# Substitutions in a minibinder against an NFACT RNA-binding domain protein

The target was an NFACT RNA-binding domain-containing protein from a viral metagenome.

Target sequence: MKTQVIYIPSLKCEVTYTIGQNASDNDAIIDAAGPNDIWFHVNNKPSCHVIATVPDDINRSDIKYIVSQGVVLCKKNSYPSEKKLPILFTRVKNIQKTSKPGQVFIPEDCQSIKVC

Starting binder: MKLAIPADAESPEGRRAMAKSIVDFFRDRGEKALRKFLKSSDFKEMLENFKDENKEQFLKDIEEFLKQ

Modelled complex:
């Protein structure tokens, strides 16, 4: 797994993004994450997992800045040449793991998509 | 329910493991829930990313694991 600490000007703070490099990493970063951290995956395609560590004191209106950076990282680390790529994201607490490492289910009412 | 497609779904071995894990996930939830998922728009959208030959084999693998 790899870690990127990104300064987000709109938040005036750094946010840590953790990127899984294989199925074991993808399970491990979910297990280590807090329930309100944000998970990212390319919609309907094989993909790395990206998790943003959300600061406890973040305003709800500022989550969009964390999401915007997370979708860019997910695309860059999965399909960097794609021009428009829908990225699925949700809070880690909404993820339901399967018996296969790196394979998860997301309930319908917890699915969010952002194209980048 | 949407499935996040694992990175190894590009290989036959990964797709077969994916089919098994779907069946295993729904085994605790019941066959009715599995059938609902298999008819869902989420599952159909996922299958649109498969080549036709791989789609047929994936569905056969799901049925095989259901019998176990």
């Amino acid at each position: 797994m790899k870690t990127q600490v990104i300064y987000i000007p709109s938040l005036k703070c750094e946010v840590t993004y953790t990127i899984g490099q294989n199925a074991s990493d993808n399970d491990a970063i979910i297990d280590a994450a807090g329930p309100n951290d944000i998970w990212f995956h390319v919609n309907n395609k094989p993909s790395c997992h990206v998790i943003a560590t959300v600061p406890d004191d973040i305003n709800r209106s500022d989550i969009k800045y964390i999401v915007s950076q997370g979708v860019v990282l997910c695309k860059k680390n999965s399909y960097p040449s794609e021009k428009k790529l829908p990225i699925l994201f949700t809070r880690v607490k909404n993820i339901q793991k399967t018996s296969k490492p790196g394979q998860v289910f997301i309930p319908e009412d917890c699915q969010s998509i952002k194209v980048c | 329910m949407k499935l996040a497609i694992p990175a190894d779904a590009e290989s036959p071995e990964g797709r077969r493991a994916m089919a098994k894990s779907i069946v295993d996930f729904f085994r605790d939830r019941g066959e009715k829930a599995l059938r609902k998922f298999l008819k869902s728009s989420d599952f159909k959208e996922m299958l649109e990313n498969f080549k036709d030959e791989n789609k047929e084999q994936f569905l056969k693998d799901i049925e095989e694991f259901l019998k176990q």

All structures and binding effects here were inferred by computation, and none was observed in an experiment.

## The binder's N-terminal segment and first helix

Round 1 changed binder Pro6 to Ser and Arg29 to Tyr, which was predicted to weaken binding greatly. In the starting design, Pro6 rested against target Lys100 and Gln103, and binder Arg29 hydrogen bonded to target Gln96. The variant could not be placed reliably on the target. Losing either the rigid proline or the arginine's hydrogen bond may have been responsible. The starting design remained the parent, meaning the best design so far.

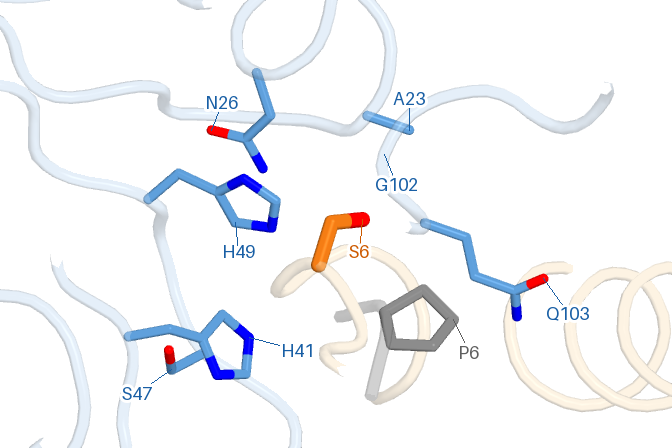
Binder Pro6 to Ser, with the old side chain in gray, the new one in orange, and target residues including His41, Gly102 and Gln103 in blue. Dashes in these pictures mark polar contacts in a single prediction; the description keeps to bonds found in a majority of the models.

Round 2 changed binder Ile5 to Pro, and the predicted effect was to improve binding. Proline kept the backbone hydrogen bond to target His41 and the contacts with target Asn44, Lys45 and Pro46, and it also settled against His41. Nearby contacts rearranged, with binder Met46 reaching target Asn44 and binder Asp42 losing its hydrogen bond to target Gln111. The ring plausibly held the loop after the binder's strand in a suitable shape. This variant became the parent.

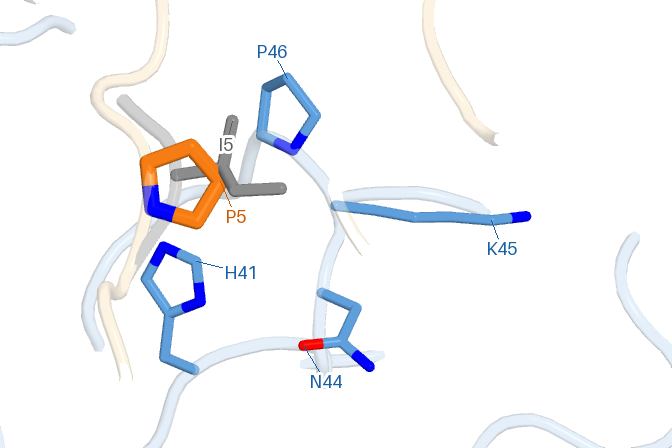
Binder Ile5 to Pro, with target His41, Asn44, Lys45 and Pro46.

In round 3, the variant with binder Phe25 and Phe26 both changed to Leu looked like a far worse binder than the parent in the predictions. Both rings had touched target Phe105, and binder Phe25 also reached target Gln96. Leu25 kept only the Phe105 contact, while Leu26 had no consistent partner on the target. Leucine probably filled this aromatic cluster too poorly, though the cost could not be divided between the two positions.

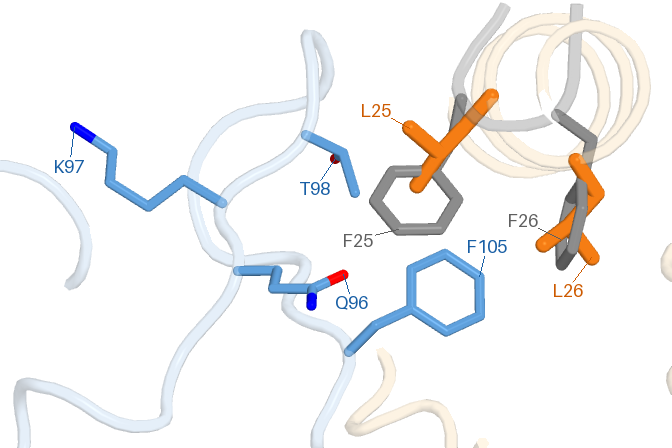
Binder Phe25 to Leu and Phe26 to Leu, with target Gln96, Lys97, Thr98 and Phe105.

For round 4, binder Leu3 to Ile with Ala7 to Tyr, predicted affinity showed a steep decline from the parent. Ile3 retained leucine's partners, target Gln103 and Phe105. Where alanine had only grazed the surface, binder Tyr7 lay against target Gln21, Asn22, Ser47 and Cys48 and hydrogen bonded to the Cys48 backbone. Binder Pro5 stopped nestling against target His41, but the contacts did not really explain so large a loss.

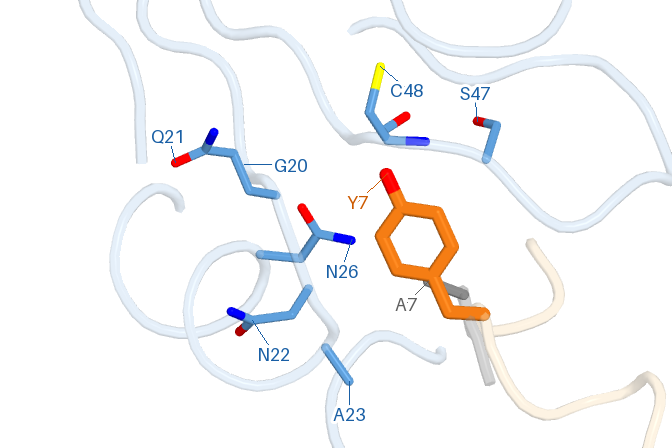
Binder Ala7 to Tyr, with target residues including Gln21, Asn22, Ser47 and Cys48.

Round 5 changed binder Lys2 to Pro and Ala7 to Ser, and the pair was predicted to weaken binding severely. Lys2 had hydrogen bonded to target Asn43, touched target Leu88 and Gln111, and paired its backbone with that of target Ile106. Binder Ala7 had little contact to lose. No dependable binding arrangement emerged. Proline lacks a backbone NH and suits strands poorly, so disrupted pairing was a reasonable suspect, although it was not tested alone.

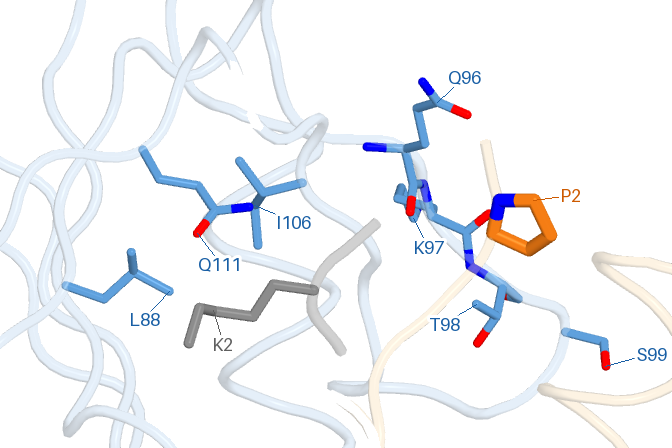
Binder Lys2 to Pro, laid onto the parent's pose, with target residues including Leu88, Ile106 and Gln111.

## The target's Phe105 strand and nearby loops

Round 6 changed binder Ser21 to Lys and Phe25 to His, and the computed effect was to reduce binding sharply. Ser21 had touched target Ser99 and Lys100 and hydrogen bonded to target Gln103. The lysine instead formed a salt bridge with target Asp27 and met target Gly102 and Val104. Binder His25 stayed on target Phe105 but traded target Gln96 for a hydrogen bond to the target Thr98 backbone. The whole binder shifted, suggesting that the original fit could not accommodate this pair.

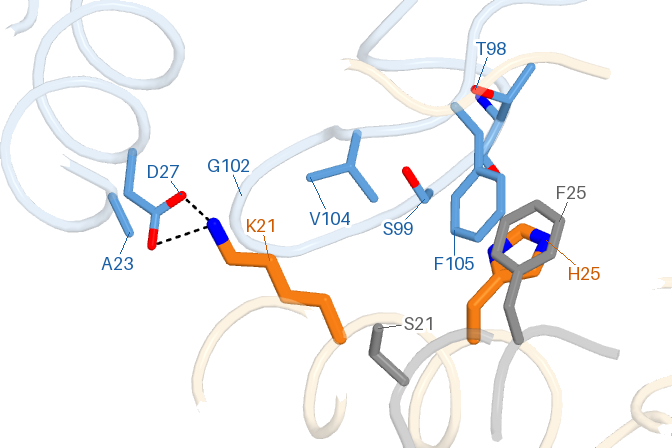
Binder Ser21 to Lys and Phe25 to His, with target residues including Asp27, Thr98, Val104 and Phe105.

The round 7 variant, binder Lys2 to Ala with Asp24 to Phe, was modelled as a much poorer binder than the parent. It had no trustworthy placement from which to read contacts. Alanine could in principle keep the backbone pairing with target Ile106, but it lacked lysine's reach toward target Asn43, Leu88 and Gln111. Binder Asp24 had only brushed target Ser99, a polar neighbour that may not have suited a phenyl ring. Either substitution could have done the damage.

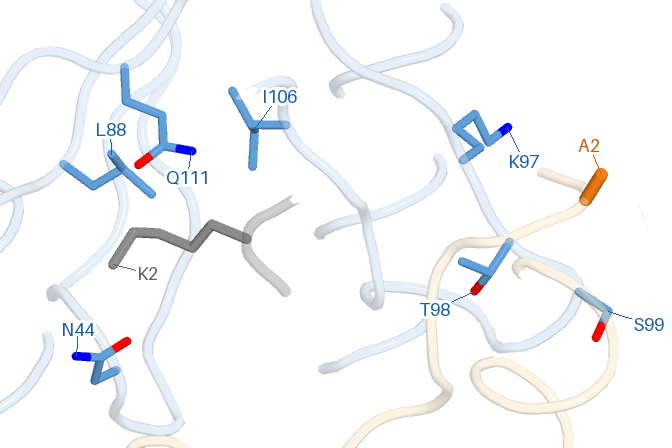
Binder Lys2 to Ala, laid onto the parent's pose, with target residues including Asn44, Leu88, Ile106 and Gln111.

For round 8, binder Phe25 to Trp, predicted affinity showed no real departure from the parent. Tryptophan preserved the contacts with target Gln96 and Phe105 and added target Thr98. The site apparently had room for a larger aromatic ring but gained little from it, so the parent kept Phe25.

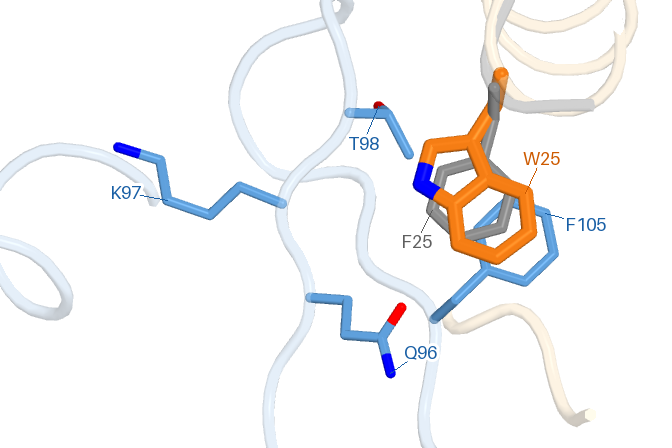
Binder Phe25 to Trp, with target Gln96, Lys97, Thr98 and Phe105.

Round 9 changed binder Ala7 to Gln and Asp42 to Ser, which improved predicted binding. Unlike the short alanine, Gln7 hydrogen bonded to target Asn26 and the backbone of target Asn22, while lying against target Asn22, Ser47 and Cys48. Binder position 42 made only glancing contact before and after, though serine removed a negative charge near target Glu108. The glutamine's hydrogen bonds offered the more visible explanation, but reduced repulsion could also have helped. Both substitutions entered the parent.

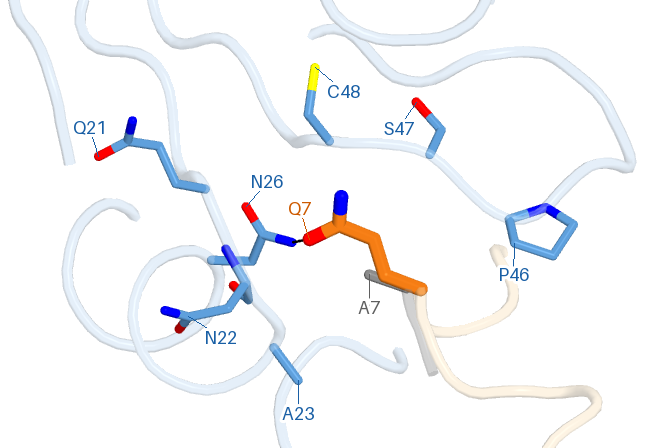
Binder Ala7 to Gln, with target residues including Asn22, Asn26, Ser47 and Cys48.

Round 10 changed binder Leu3 to Asn alone, and the result was a large reduction in predicted binding. Leucine had sat against target Gln103 and Phe105, between the binder residues that paired with the target's backbone. With asparagine, no convincing complex was found. Since the two side chains are broadly similar in size, the likely problem was putting a polar amide where a hydrophobic group had covered the target's ring.

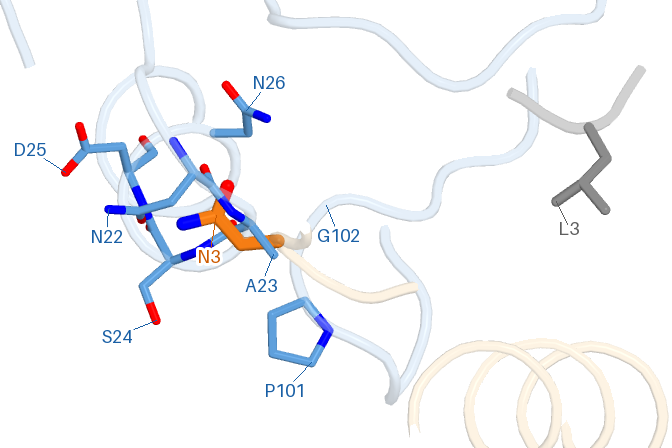
Binder Leu3 to Asn, laid onto the parent's pose, with target residues including Asn22, Asn26, Pro101 and Gly102.

## Around the target's Lys100 loop

In round 11, binder Ser21 to Val looked, by prediction, like a far worse binder than the parent. Valine touched target Thr98, Lys100 and Gln103, but gave up serine's contact with target Ser99 and its hydrogen bond to Gln103. The backbone of binder Met18 picked up a hydrogen bond to that glutamine instead. The lost hydroxyl or crowding by a branched side chain could each have accounted for this round.

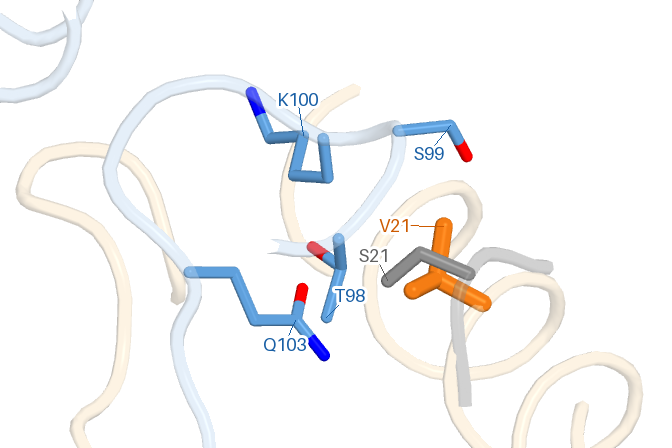
Binder Ser21 to Val, with target Thr98, Ser99, Lys100 and Gln103.

For round 12, binder Pro5 back to Ile with Met18 to Phe, computed affinity fell far below the parent's. Ile5 kept its backbone hydrogen bond to target His41 but no longer rested against it, touching target Asn44 instead. Binder Phe18 met target Gln103 as methionine had. Along the strand, binder Lys2 lost target Leu88 and binder Leu3 lost target Gln103. Undoing round 2 probably contributed, and the share due to phenylalanine remained unknown.

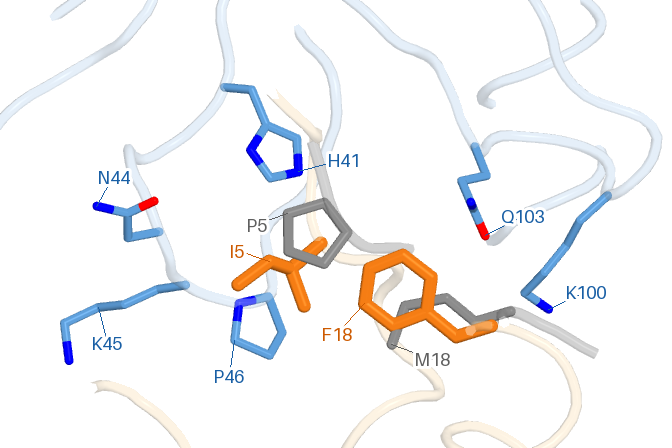
Binder Pro5 to Ile and Met18 to Phe, with target residues including His41, Asn44, Pro46 and Gln103.

Round 13 changed binder Ser21 to Gly and Asp24 to Glu, and together they were predicted to improve binding. Glycine gave up serine's hydrogen bond to target Gln103 and only skimmed the loop. Glutamate, one methylene longer than aspartate, reached target Ser99 with a hydrogen bond. The binder Met18 backbone bonded to target Gln103, and binder Phe25 gained target Thr98.

Neither substitution was isolated, and both passed into the parent. Because the serine hydroxyl was dispensable here, bulk became the likelier explanation for valine's result in round 11.

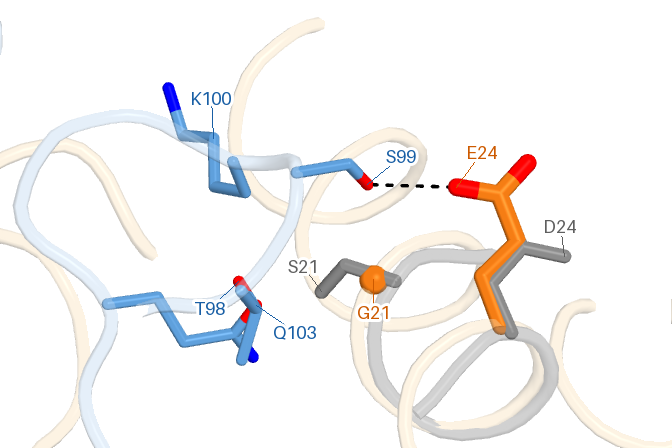
Binder Ser21 to Gly and Asp24 to Glu, with target Thr98, Ser99, Lys100 and Gln103.

Round 14 changed binder Pro5 to Phe and Met18 to Gly, and the modelled effect was to cut binding heavily. Phe5 kept the backbone bond to target His41 and the contact with target Pro46, and added backbone pairing with target Ser47, but no longer lay against target His41 or Lys45. Binder Gly18 kept only its backbone bond to target Gln103. Losing proline's rigidity and stripping a side chain from the helix were both plausible costs.

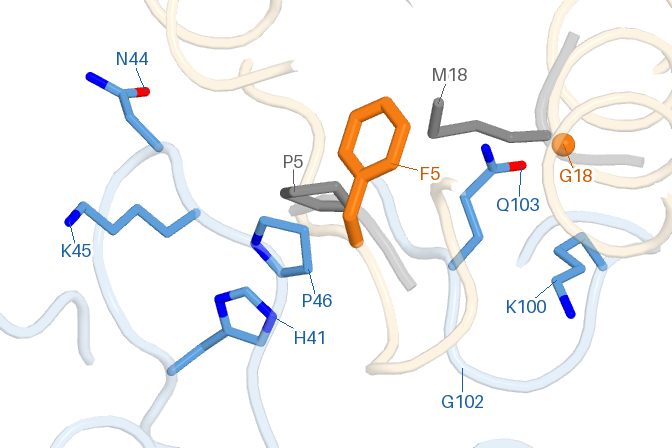
Binder Pro5 to Phe and Met18 to Gly, with target residues including His41, Lys45, Pro46 and Gln103.

## The binder's helices and connecting loops

The round 15 variant, binder Ser40 to Thr with Lys55 to Arg, was predicted to bind neither better nor worse than the parent. Position 40 lay in a loop and position 55 in the fourth helix, and neither consistently touched the target before or after. The result fitted conservative substitutions away from the interface, and they were not kept.

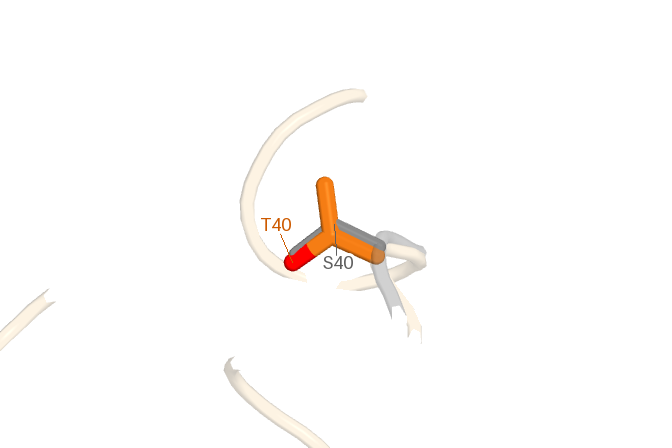
Binder Ser40 to Thr, with no target residue near enough to be drawn.

For round 16, binder Ser11 to Gly, expected affinity stayed about level with the parent's. This loop position made no lasting contact with the target as either residue. Any added flexibility seemed to matter little, and serine stayed.

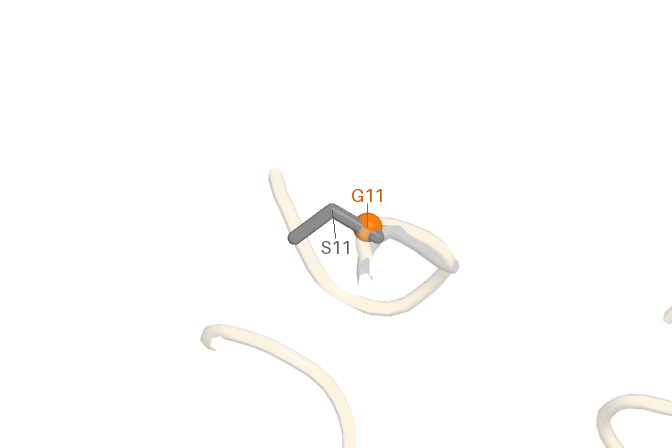
Binder Ser11 to Gly, with no target residue close enough to appear.

Round 17 changed binder Ala17 to Ile, with essentially no effect on predicted binding. Both side chains met target Lys100 from the first helix. Among the surrounding changes, binder Glu10 gained target Pro46 and binder Pro5 gained target Asn44, while binder Asp8 lost its salt bridge to target Lys100. Gains and losses may have offset each other, and alanine was retained.

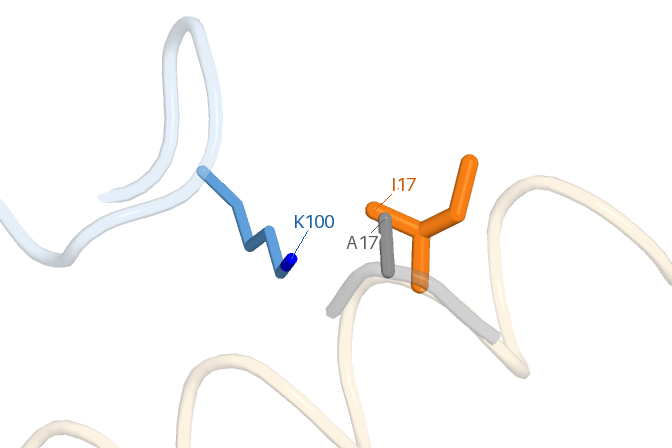
Binder Ala17 to Ile, with target Lys100.

Round 18 changed binder Met46 to Leu, and what this did to computed binding was next to nothing. Leucine touched target Asn44 from the third helix just as methionine had, with a few contacts rearranging elsewhere. Either medium-sized hydrophobic side chain appeared adequate, and the parent was unchanged.

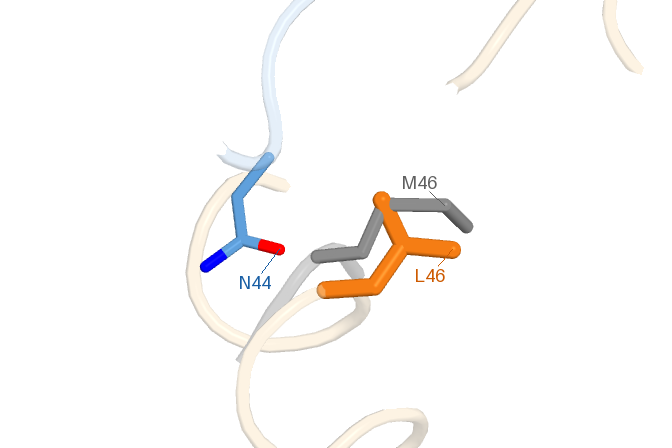
Binder Met46 to Leu, with target Asn44.

In round 19, binder Gly21 to Ala gave a predicted binder about as good as the parent. Alanine made contact with target Ser99 and Lys100, where glycine had hardly met the loop. A methyl group apparently fitted where valine had been poorly tolerated, but it brought no clear benefit, so glycine stayed.

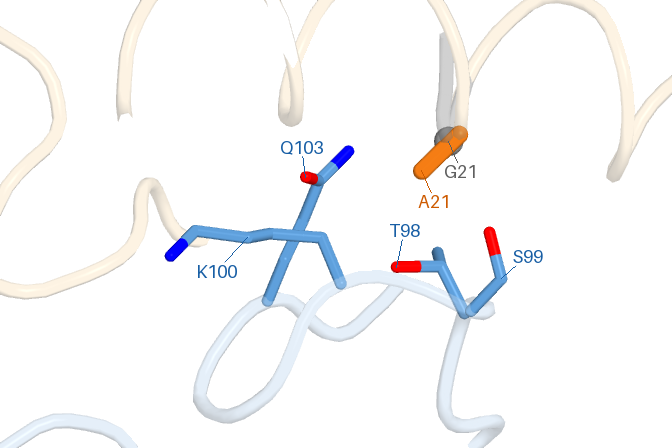
Binder Gly21 to Ala, with target Thr98, Ser99, Lys100 and Gln103.

## The whole interface

The best design overall came from round 13 and carried Ile5 to Pro, Ala7 to Gln, Ser21 to Gly, Asp24 to Glu and Asp42 to Ser. It was predicted to bind far better than the starting design, and its interface was modelled with confidence.

Final binder: MKLAPPQDAESPEGRRAMAKGIVEFFRDRGEKALRKFLKSSSFKEMLENFKDENKEQFLKDIEEFLKQ

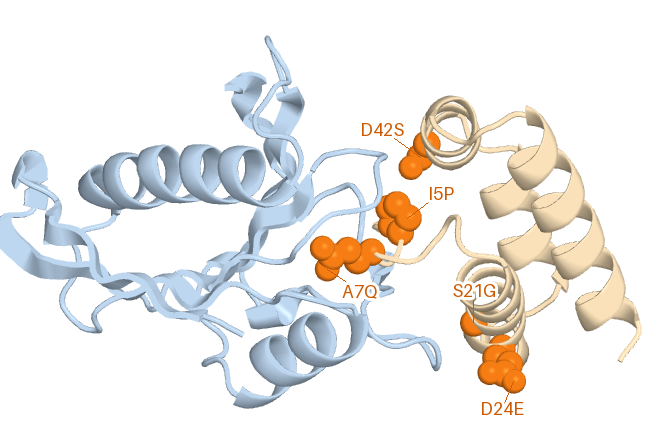
The final complex, with the target in pale blue, the binder in pale orange, and side chains that differ from the start as orange spheres.

The predictions favored a short binder strand whose residues 2 and 4 paired with the backbone of target Ile106 and Val104, with Lys2 reaching target Asn43 and Asn44. Target Phe105 was the hydrophobic centre, surrounded by binder Met1, Leu3, Ile22, Phe25, Phe26 and Phe37. Leucine at binder position 3 and aromatic rings at 25 and 26 were the favored combination, with Phe or Trp serving about equally at 25.

After the strand, they favored proline at binder position 5 against target His41, the only gain traced to a single substitution. Binder position 21 did best with a small residue (Gly, Ala or Ser) facing the target's Lys100 loop. Longer polar side chains appeared useful, with binder Gln7 reaching target Asn22 and Asn26 and binder Glu24 reaching target Ser99, although each arrived with a second substitution.

The clearest things to avoid were a polar residue like Asn at binder position 3 and a branched one like Val at 21. Paired substitutions also argued, less directly, against replacing binder Lys2, Pro6, Met18 or Arg29. Extra contacts alone were a poor guide, since the variants carrying binder Tyr7 or Lys21 found new partners and were still predicted to bind far worse.